A minibinder against a Bacillota flavin reductase like domain-containing protein

Target, the flavin reductase like domain-containing protein (possibly one domain of it): MSVKEINPLEMKDNVFRLIGQDWLLVSAANGGKTNGMTASWGGFGVLWARPVAFIFIRPTRYTKELVDAQPHMTLSVFDRSMKPMMNYFGTVSGRDEDKIAKSGLTPAERDGYTYFEEARLSIFAKKLYAQPLEEKYFTSTPDAARPKEDPRIYYPERDYHTMYVAEIEKVLIRE

Starting binder: GEEDVLKLDYTDPENRLKAFDAFERIVERIRRSGRKATEEEIALLLKILRKMSKASKLGDGDLQDIMADQLVRLLEQ

Folding the sequences together gives this model.
């Protein structure tokens, strides 16, 4: 398959659909190991004069260990037909299985990043900042009558995500 | 029925996938109908989500967040 490098400013995807409906596979490689996790949250924007991705990872994810051990992550978007594979990545821990081998994805390398040939969009991002979300910084007030107005409803196990801010260094699209 | 997924062992990733699929089928059925979810449907979805959240550390992905978002949007309808 051939890929084309584009500038982040050339991306034409609606980011709410891209992330919230098509989802991301967030992946990293370290020490010869590669793993990924399914994510439906995140963002793209401009910060510190750079195009950045905002990526959220819960503390217990194996992928977080790989992301934290080195500076790079890859954000991959697949065609809708690949949703069963994305579901698989969302349920199984890479601690327990070789998810890449069982997924049928074809890993490739470019510019120090691991990506997947089957992805229609690959975003190479280098971490600049990481901050765990902390309960004390939620500005909403818990209200038993309006529970969905409090984002802490997403954390019944108190496993708050870490927010990563990562510079988008390269975007690949599959032709 | 669909309540049978509550009896599954959620430490097994295949069962978590079955639970996720059942959750999505229930949500999609409600959304296609245009009606509000019943209290019984919301209670079932919350029970499935709670089991998935408790098993979250055994997985490596955010299906629980996908499920929670779907439930929040149903409650906003």
């Amino acid at each position: 398959m051939s890929v084309k490098e584009i500038n982040p400013l050339e991306m034409k995807d609606n980011v709410f659909r891209l992330i919230g409906q098509d989802w991301l596979l967030v992946s990293a490689a370290n020490g010869g190991k590669t793993n990924g996790m399914t994510a439906s949250w995140g963002g793209f924007g401009v910060l510190w004069a750079r195009p950045v991705a905002f990526i959220f990872i819960r503390p217990t994810r194996y992928t977080k260990e790989l992301v934290d051990a080195q500076p790079h992550m890859t954000l991959s978007v697949f065609d809708r037909s690949m949703k069963p594979m994305m579901n698989y990545f969302g349920t199984v821990s890479g601690r327990d299985e070789d998810k890449i081998a069982k997924s049928g994805l074809t890993p490739a390398e470019r510019d120090g990043y691991t990506y997947f040939e089957e992805a229609r969009l690959s975003i190479f991002a280098k971490k600049l900042y990481a901050q765990p979300l902390e309960e004390k910084y939620f500005t909403s007030t818990p209200d038993a009558a309006r529970p969905k107005e409090d984002p802490r409803i997403y954390y019944p196990e108190r496993d708050y995500h870490t927010m990563y801010v990562a510079e988008i260094e390269k975007v690949l699209i599959r032709e | 029925g669909e309540e049978d997924v509550l009896k599954l062992d959620y430490t097994d990733p295949e069962n978590r996938l079955k639970a996720f699929d059942a959750f999505e089928r229930i949500v999609e059925r409600i959304r296609r109908s245009g009606r509000k979810a019943t209290e019984e449907e919301i209670a079932l979805l919350l029970k499935i989500l709670r089991k998935m959240s408790k098993a979250s550390k055994l997985g490596d992905g955010d299906l629980q967040d996908i499920m929670a978002d779907q439930l929040v949007r149903l409650l906003e309808q």

Every structure and every effect on binding described here is a computed prediction, not a measurement.

The first binder mutant, D62F/L63R, underperforms the starting design in silico by a wide margin. Binder loop residue D62 gives up a salt bridge to target R61 and a backbone hydrogen bond to target T38, and the phenylalanine lies against target W23, T38, A39, S40 and G90. In helix 4, the arginine only grazes target G90 and T91, where the leucine packed. The new aromatic contacts apparently cannot repay these losses, and the starting design remains the incumbent.

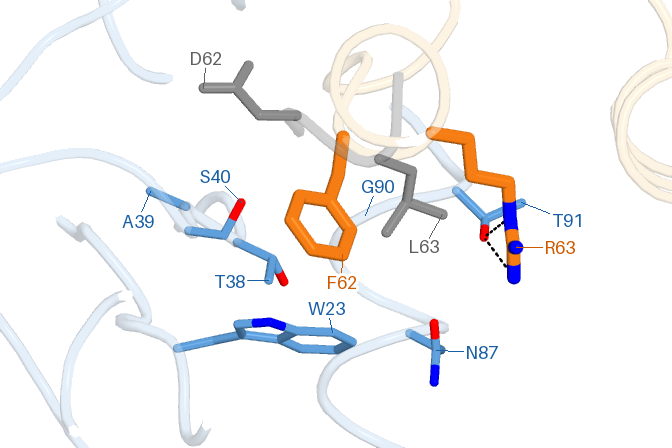
D62F/L63R near target W23, T38, G90 and T91, with old side chains in gray, new ones in orange and target residues in blue. Dashes in these pictures mark polar contacts in a single prediction; the text counts only contacts that most of the models share.

With K57N/Q64K, the modelled interface deteriorates. In helix 3, binder N57 adds a hydrogen bond to target T60. In helix 4, binder K64 trades a hydrogen bond to target R61 for a salt bridge to target D159, but brings positive charge close to target R58, a repulsion that may outweigh the gains.

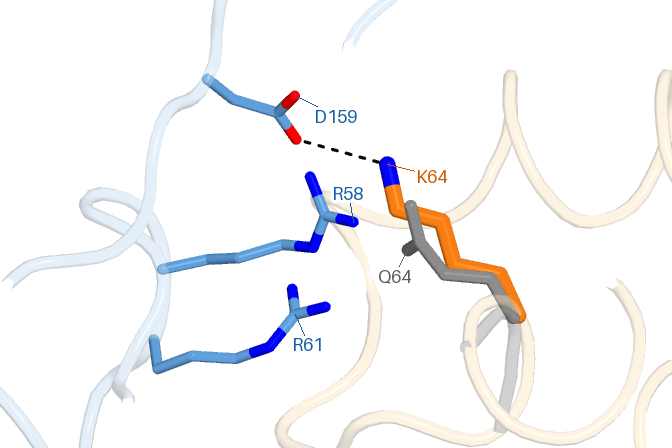
Q64K with target R58, R61 and D159.

S56R/V72I is expected to be a weaker binder than the incumbent. In helix 3, the arginine loses the serine's side-chain hydrogen bond to target R61 and, like the lysine before it, pairs with target D159 while approaching target R58. In helix 4, the isoleucine packs against target K148, I153 and Y154, which valine hardly reached. Charge repulsion is the likelier problem, though neither mutation is tested alone.

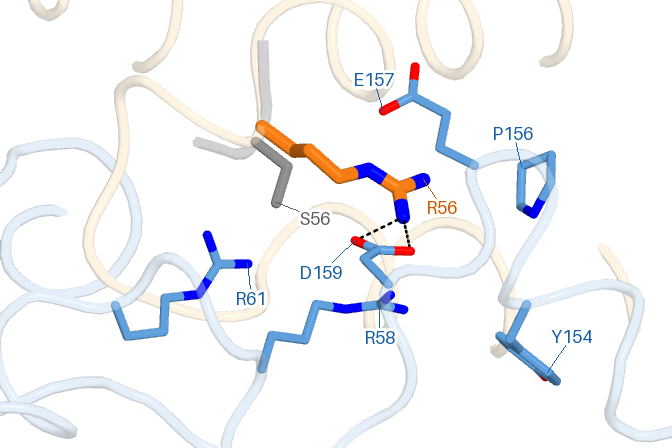
S56R with target R58, R61, E157 and D159.

G59M/V72I greatly outperforms the starting design in silico and becomes the incumbent. Where the loop glycine only skimmed the surface, binder M59 rests on target T91 and makes a backbone hydrogen bond to target R61. Binder I72 again meets target I153 and Y154, while binder S56 and R16 gain hydrogen bonds to target D159 and T91, respectively. Both mutations plausibly fill loose spots with nonpolar bulk, but their shares cannot be separated.

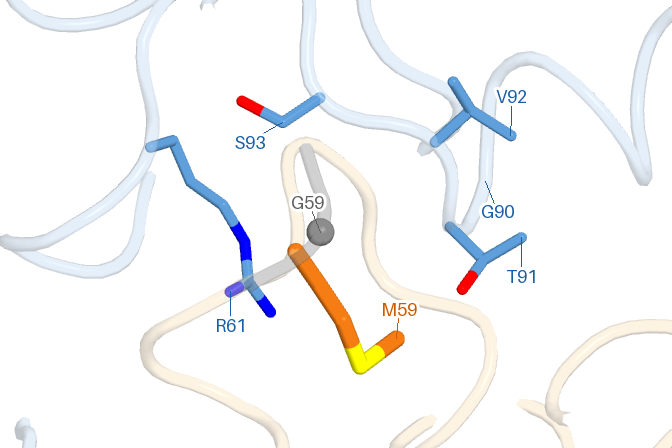
G59M with target R61 and G90 to S93.

K54M/D65F makes the modelled interface deteriorate sharply. Binder position 54 has little contact to lose. Binder D65 in helix 4, however, holds a salt bridge to target R58 and a hydrogen bond to target H161. Phenylalanine packs against both, and against target W41 and Y154, but supplies neither bond, suggesting that this site favors a carboxylate despite its aromatic neighbors.

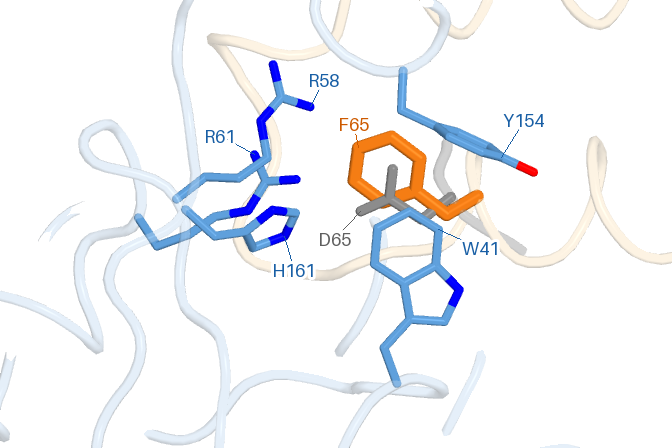
D65F among target W41, R58, Y154 and H161.

L17T/D60E is expected to be a much weaker binder. In helix 2, threonine exchanges packing on target N87 and T91 for a hydrogen bond to the latter. In the loop, binder D60 hydrogen bonds to target N35, T63 and the backbone of Y62 and T63, and forms a salt bridge with target K99. Glutamate keeps the charge but loses the bonds to N35 and K99, so its extra methylene probably misplaces the carboxylate.

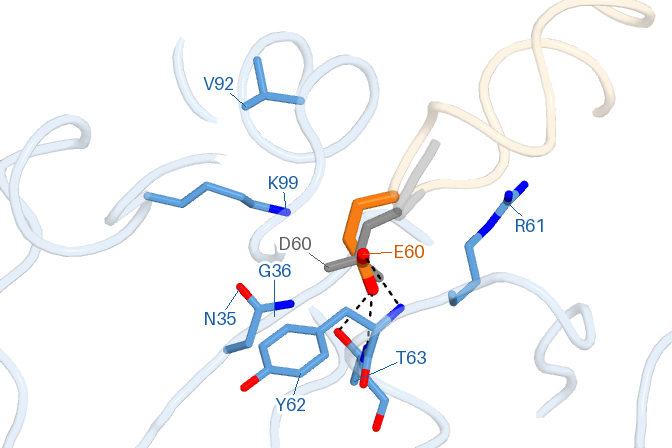
D60E with target N35, Y62, T63 and K99.

The mutant D21E/E24L/S56Q underperforms in silico. Binder E21 gains a hydrogen bond to target N87, binder L24 stays marginal, and binder Q56 adds a bond to target T60 while keeping the serine's partners. Elsewhere, binder D60 loses its packing on target R61 and its bond to the target Y62 backbone. Disturbing the loop may cost more than the new bonds return.

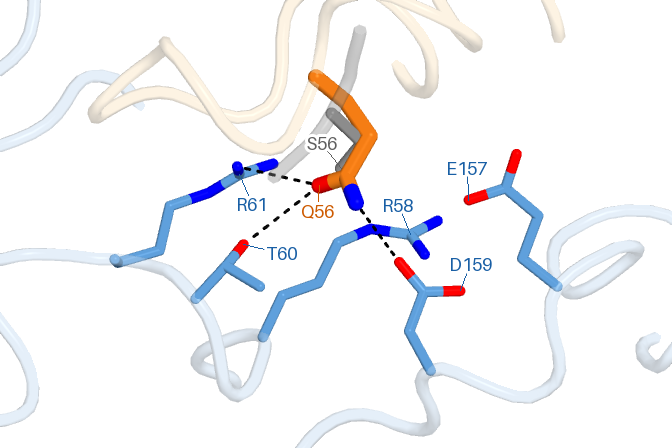
S56Q with target T60, R61 and D159.

For K54N/L58S/D62W, the modelled interface deteriorates severely. The binder cannot be placed reliably, so there are no new contacts to interpret. Binder K54 and L58 were peripheral, which casts suspicion on replacing D62, a partner of target R61, with a bulky aromatic residue again.

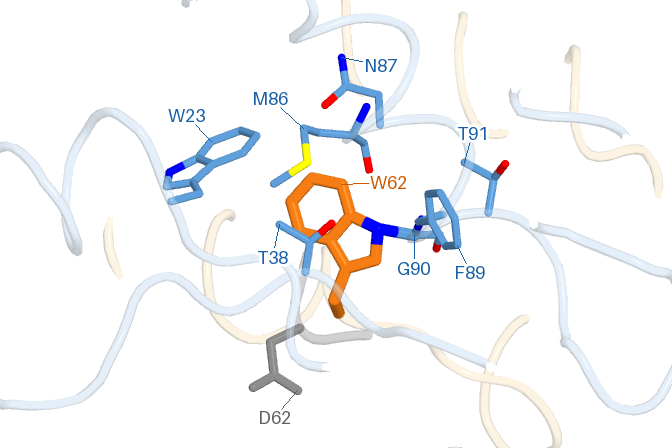
D62W with target W23, T38, G90 and T91.

E28D/K57P/L63A performs about level with the incumbent in silico and is not kept. Binder position 28 is off the interface, and the proline loses most of the contact with target T60. Binder A63 keeps its packing and backbone hydrogen bond with target G90 but no longer rests against target N87 or T91. New helix 2 contacts with target N87 and Y88 may compensate.

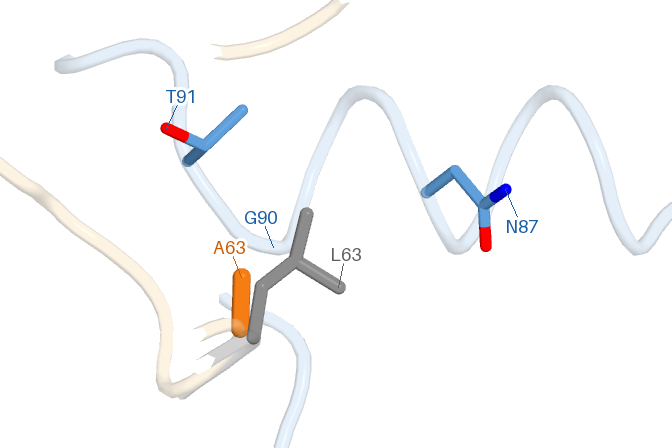
L63A with target N87, G90 and T91.

A far weaker binder is expected from D60T/D65W/I72W. Its position on the target is too uncertain to read contacts from. Removing the carboxylates paired with target K99 and R58 is a plausible cause, and tryptophan may also be too large where binder I72 met target I153 and Y154.

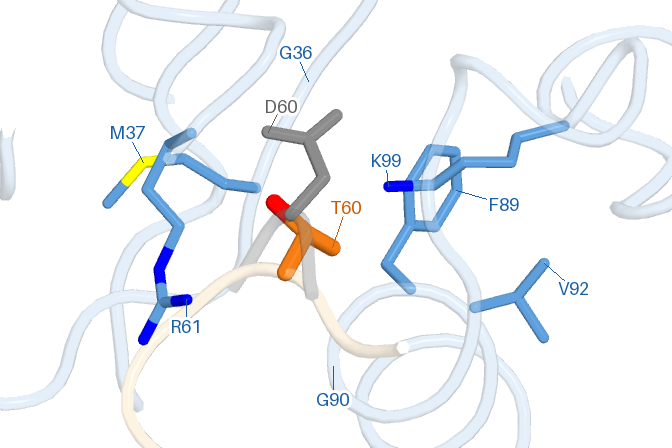
D60T with target M37, R61, V92 and K99.

R16S/L58Q gives what is expected to be a weaker binder. From helix 2, binder R16 hydrogen bonds to both the backbone and side chain of target T91, which the short serine scarcely reaches. Binder position 58 is marginal before and after, so the lost arginine is the more probable cause.

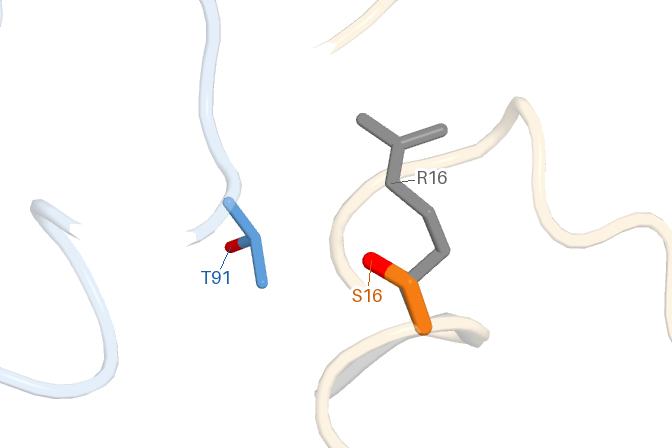
R16S with target T91.

R16N/D60M/L63Y underperforms heavily in silico. No dependable binding arrangement emerges, leaving only the old contacts as a guide. The mutations shorten a side chain bonded to target T91, remove the carboxylate paired with target K99 and add bulk where leucine met target G90; any of these could contribute.

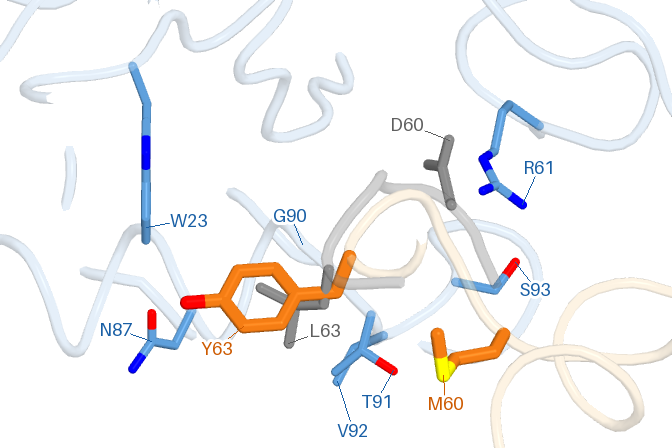
D60M/L63Y laid onto the incumbent's pose, with target W23, R61, G90 and T91.

The modelled interface deteriorates with L63H/Q64N/L75R, all in helix 4. Binder H63 adds packing against target W23 and T38 and a hydrogen bond to target N87. The shorter binder N64 keeps its bond to target R61 but no longer packs against target R58, and binder R75 loses the leucine's faint contact with target K148. Binder R16 and L17 also lose contacts with target T91, so the losses may together outweigh the histidine's gains.

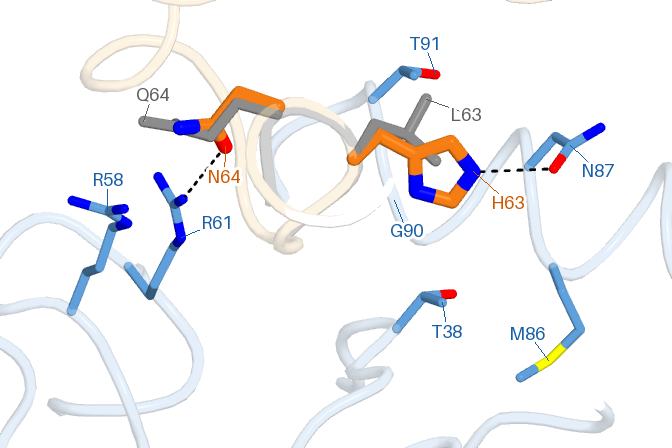
L63H/Q64N with target T38, R58, R61 and N87.

D60I/E76D underperforms the incumbent greatly in silico. In helix 4, binder D76 gains a salt bridge to target K148. In the loop, isoleucine lies against target T60, R61 and S93 but makes none of the aspartate's bonds to target N35, Y62, T63 or K99. One salt bridge at the edge seems a poor exchange for that network.

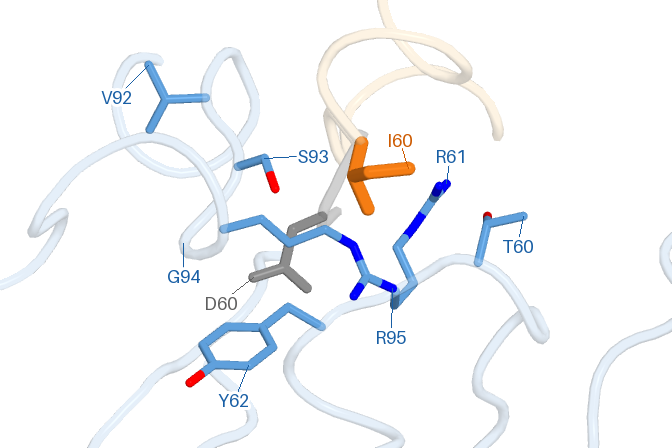
D60I with target T60, R61, Y62 and S93.

E14A/L63A/L75E is expected to be a stronger binder and becomes the incumbent. Binder position 14 makes no lasting target contact, and binder A63 again keeps its hold on target G90. Binder E75 forms a salt bridge with target K148, which leucine only brushed. Since the earlier mutant containing L63A was neutral, this charge pair is the likeliest source of the gain, though it is not tested alone.

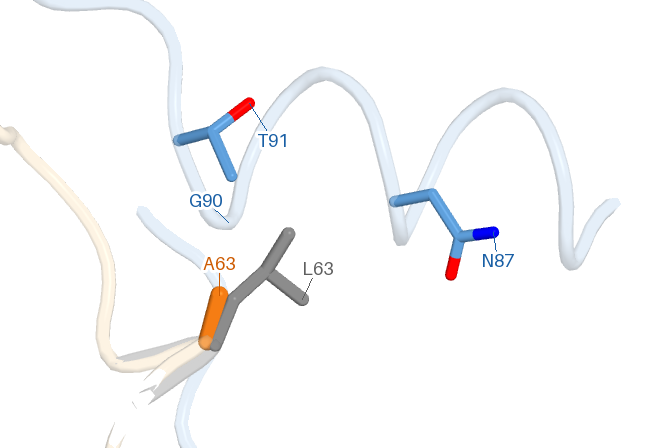
L63A beside target N87, G90 and T91.

The best design overall carries E14A/G59M/L63A/V72I/L75E and far outperforms the starting binder in silico: GEEDVLKLDYTDPANRLKAFDAFERIVERIRRSGRKATEEEIALLLKILRKMSKASKLMDGDAQDIMADQLIRLEEQ

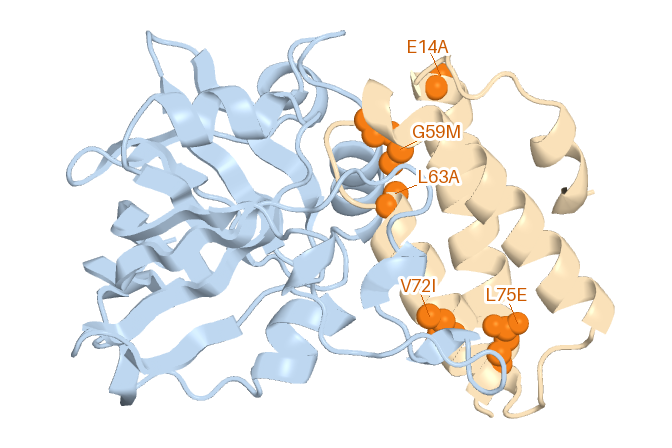
The final complex, with the target in pale blue, the binder in pale orange and side chains changed from the start as orange spheres.

The predictions favor an acidic loop and helix 4 facing the target's basic residues: binder D60 with target K99 and its polar neighbors, binder D62 with target R61, and binder D65 with target R58 and H161. Every mutant replacing one of these aspartates fares far worse in silico, even with glutamate at 60, although each carries other mutations too. Around this core, the predictions favor arginine at binder 16 to reach target T91, serine at 56 and glutamine at 64 to bond with target R61, nonpolar side chains at 59 and 72 against target T91 and Y154, and glutamate at 75 beside target K148. Leucine or alanine suits binder 63. They argue against positive charge at binder 56 or 64 near target R58, aromatic residues at 62 or 65, and large polar or aromatic side chains at 63.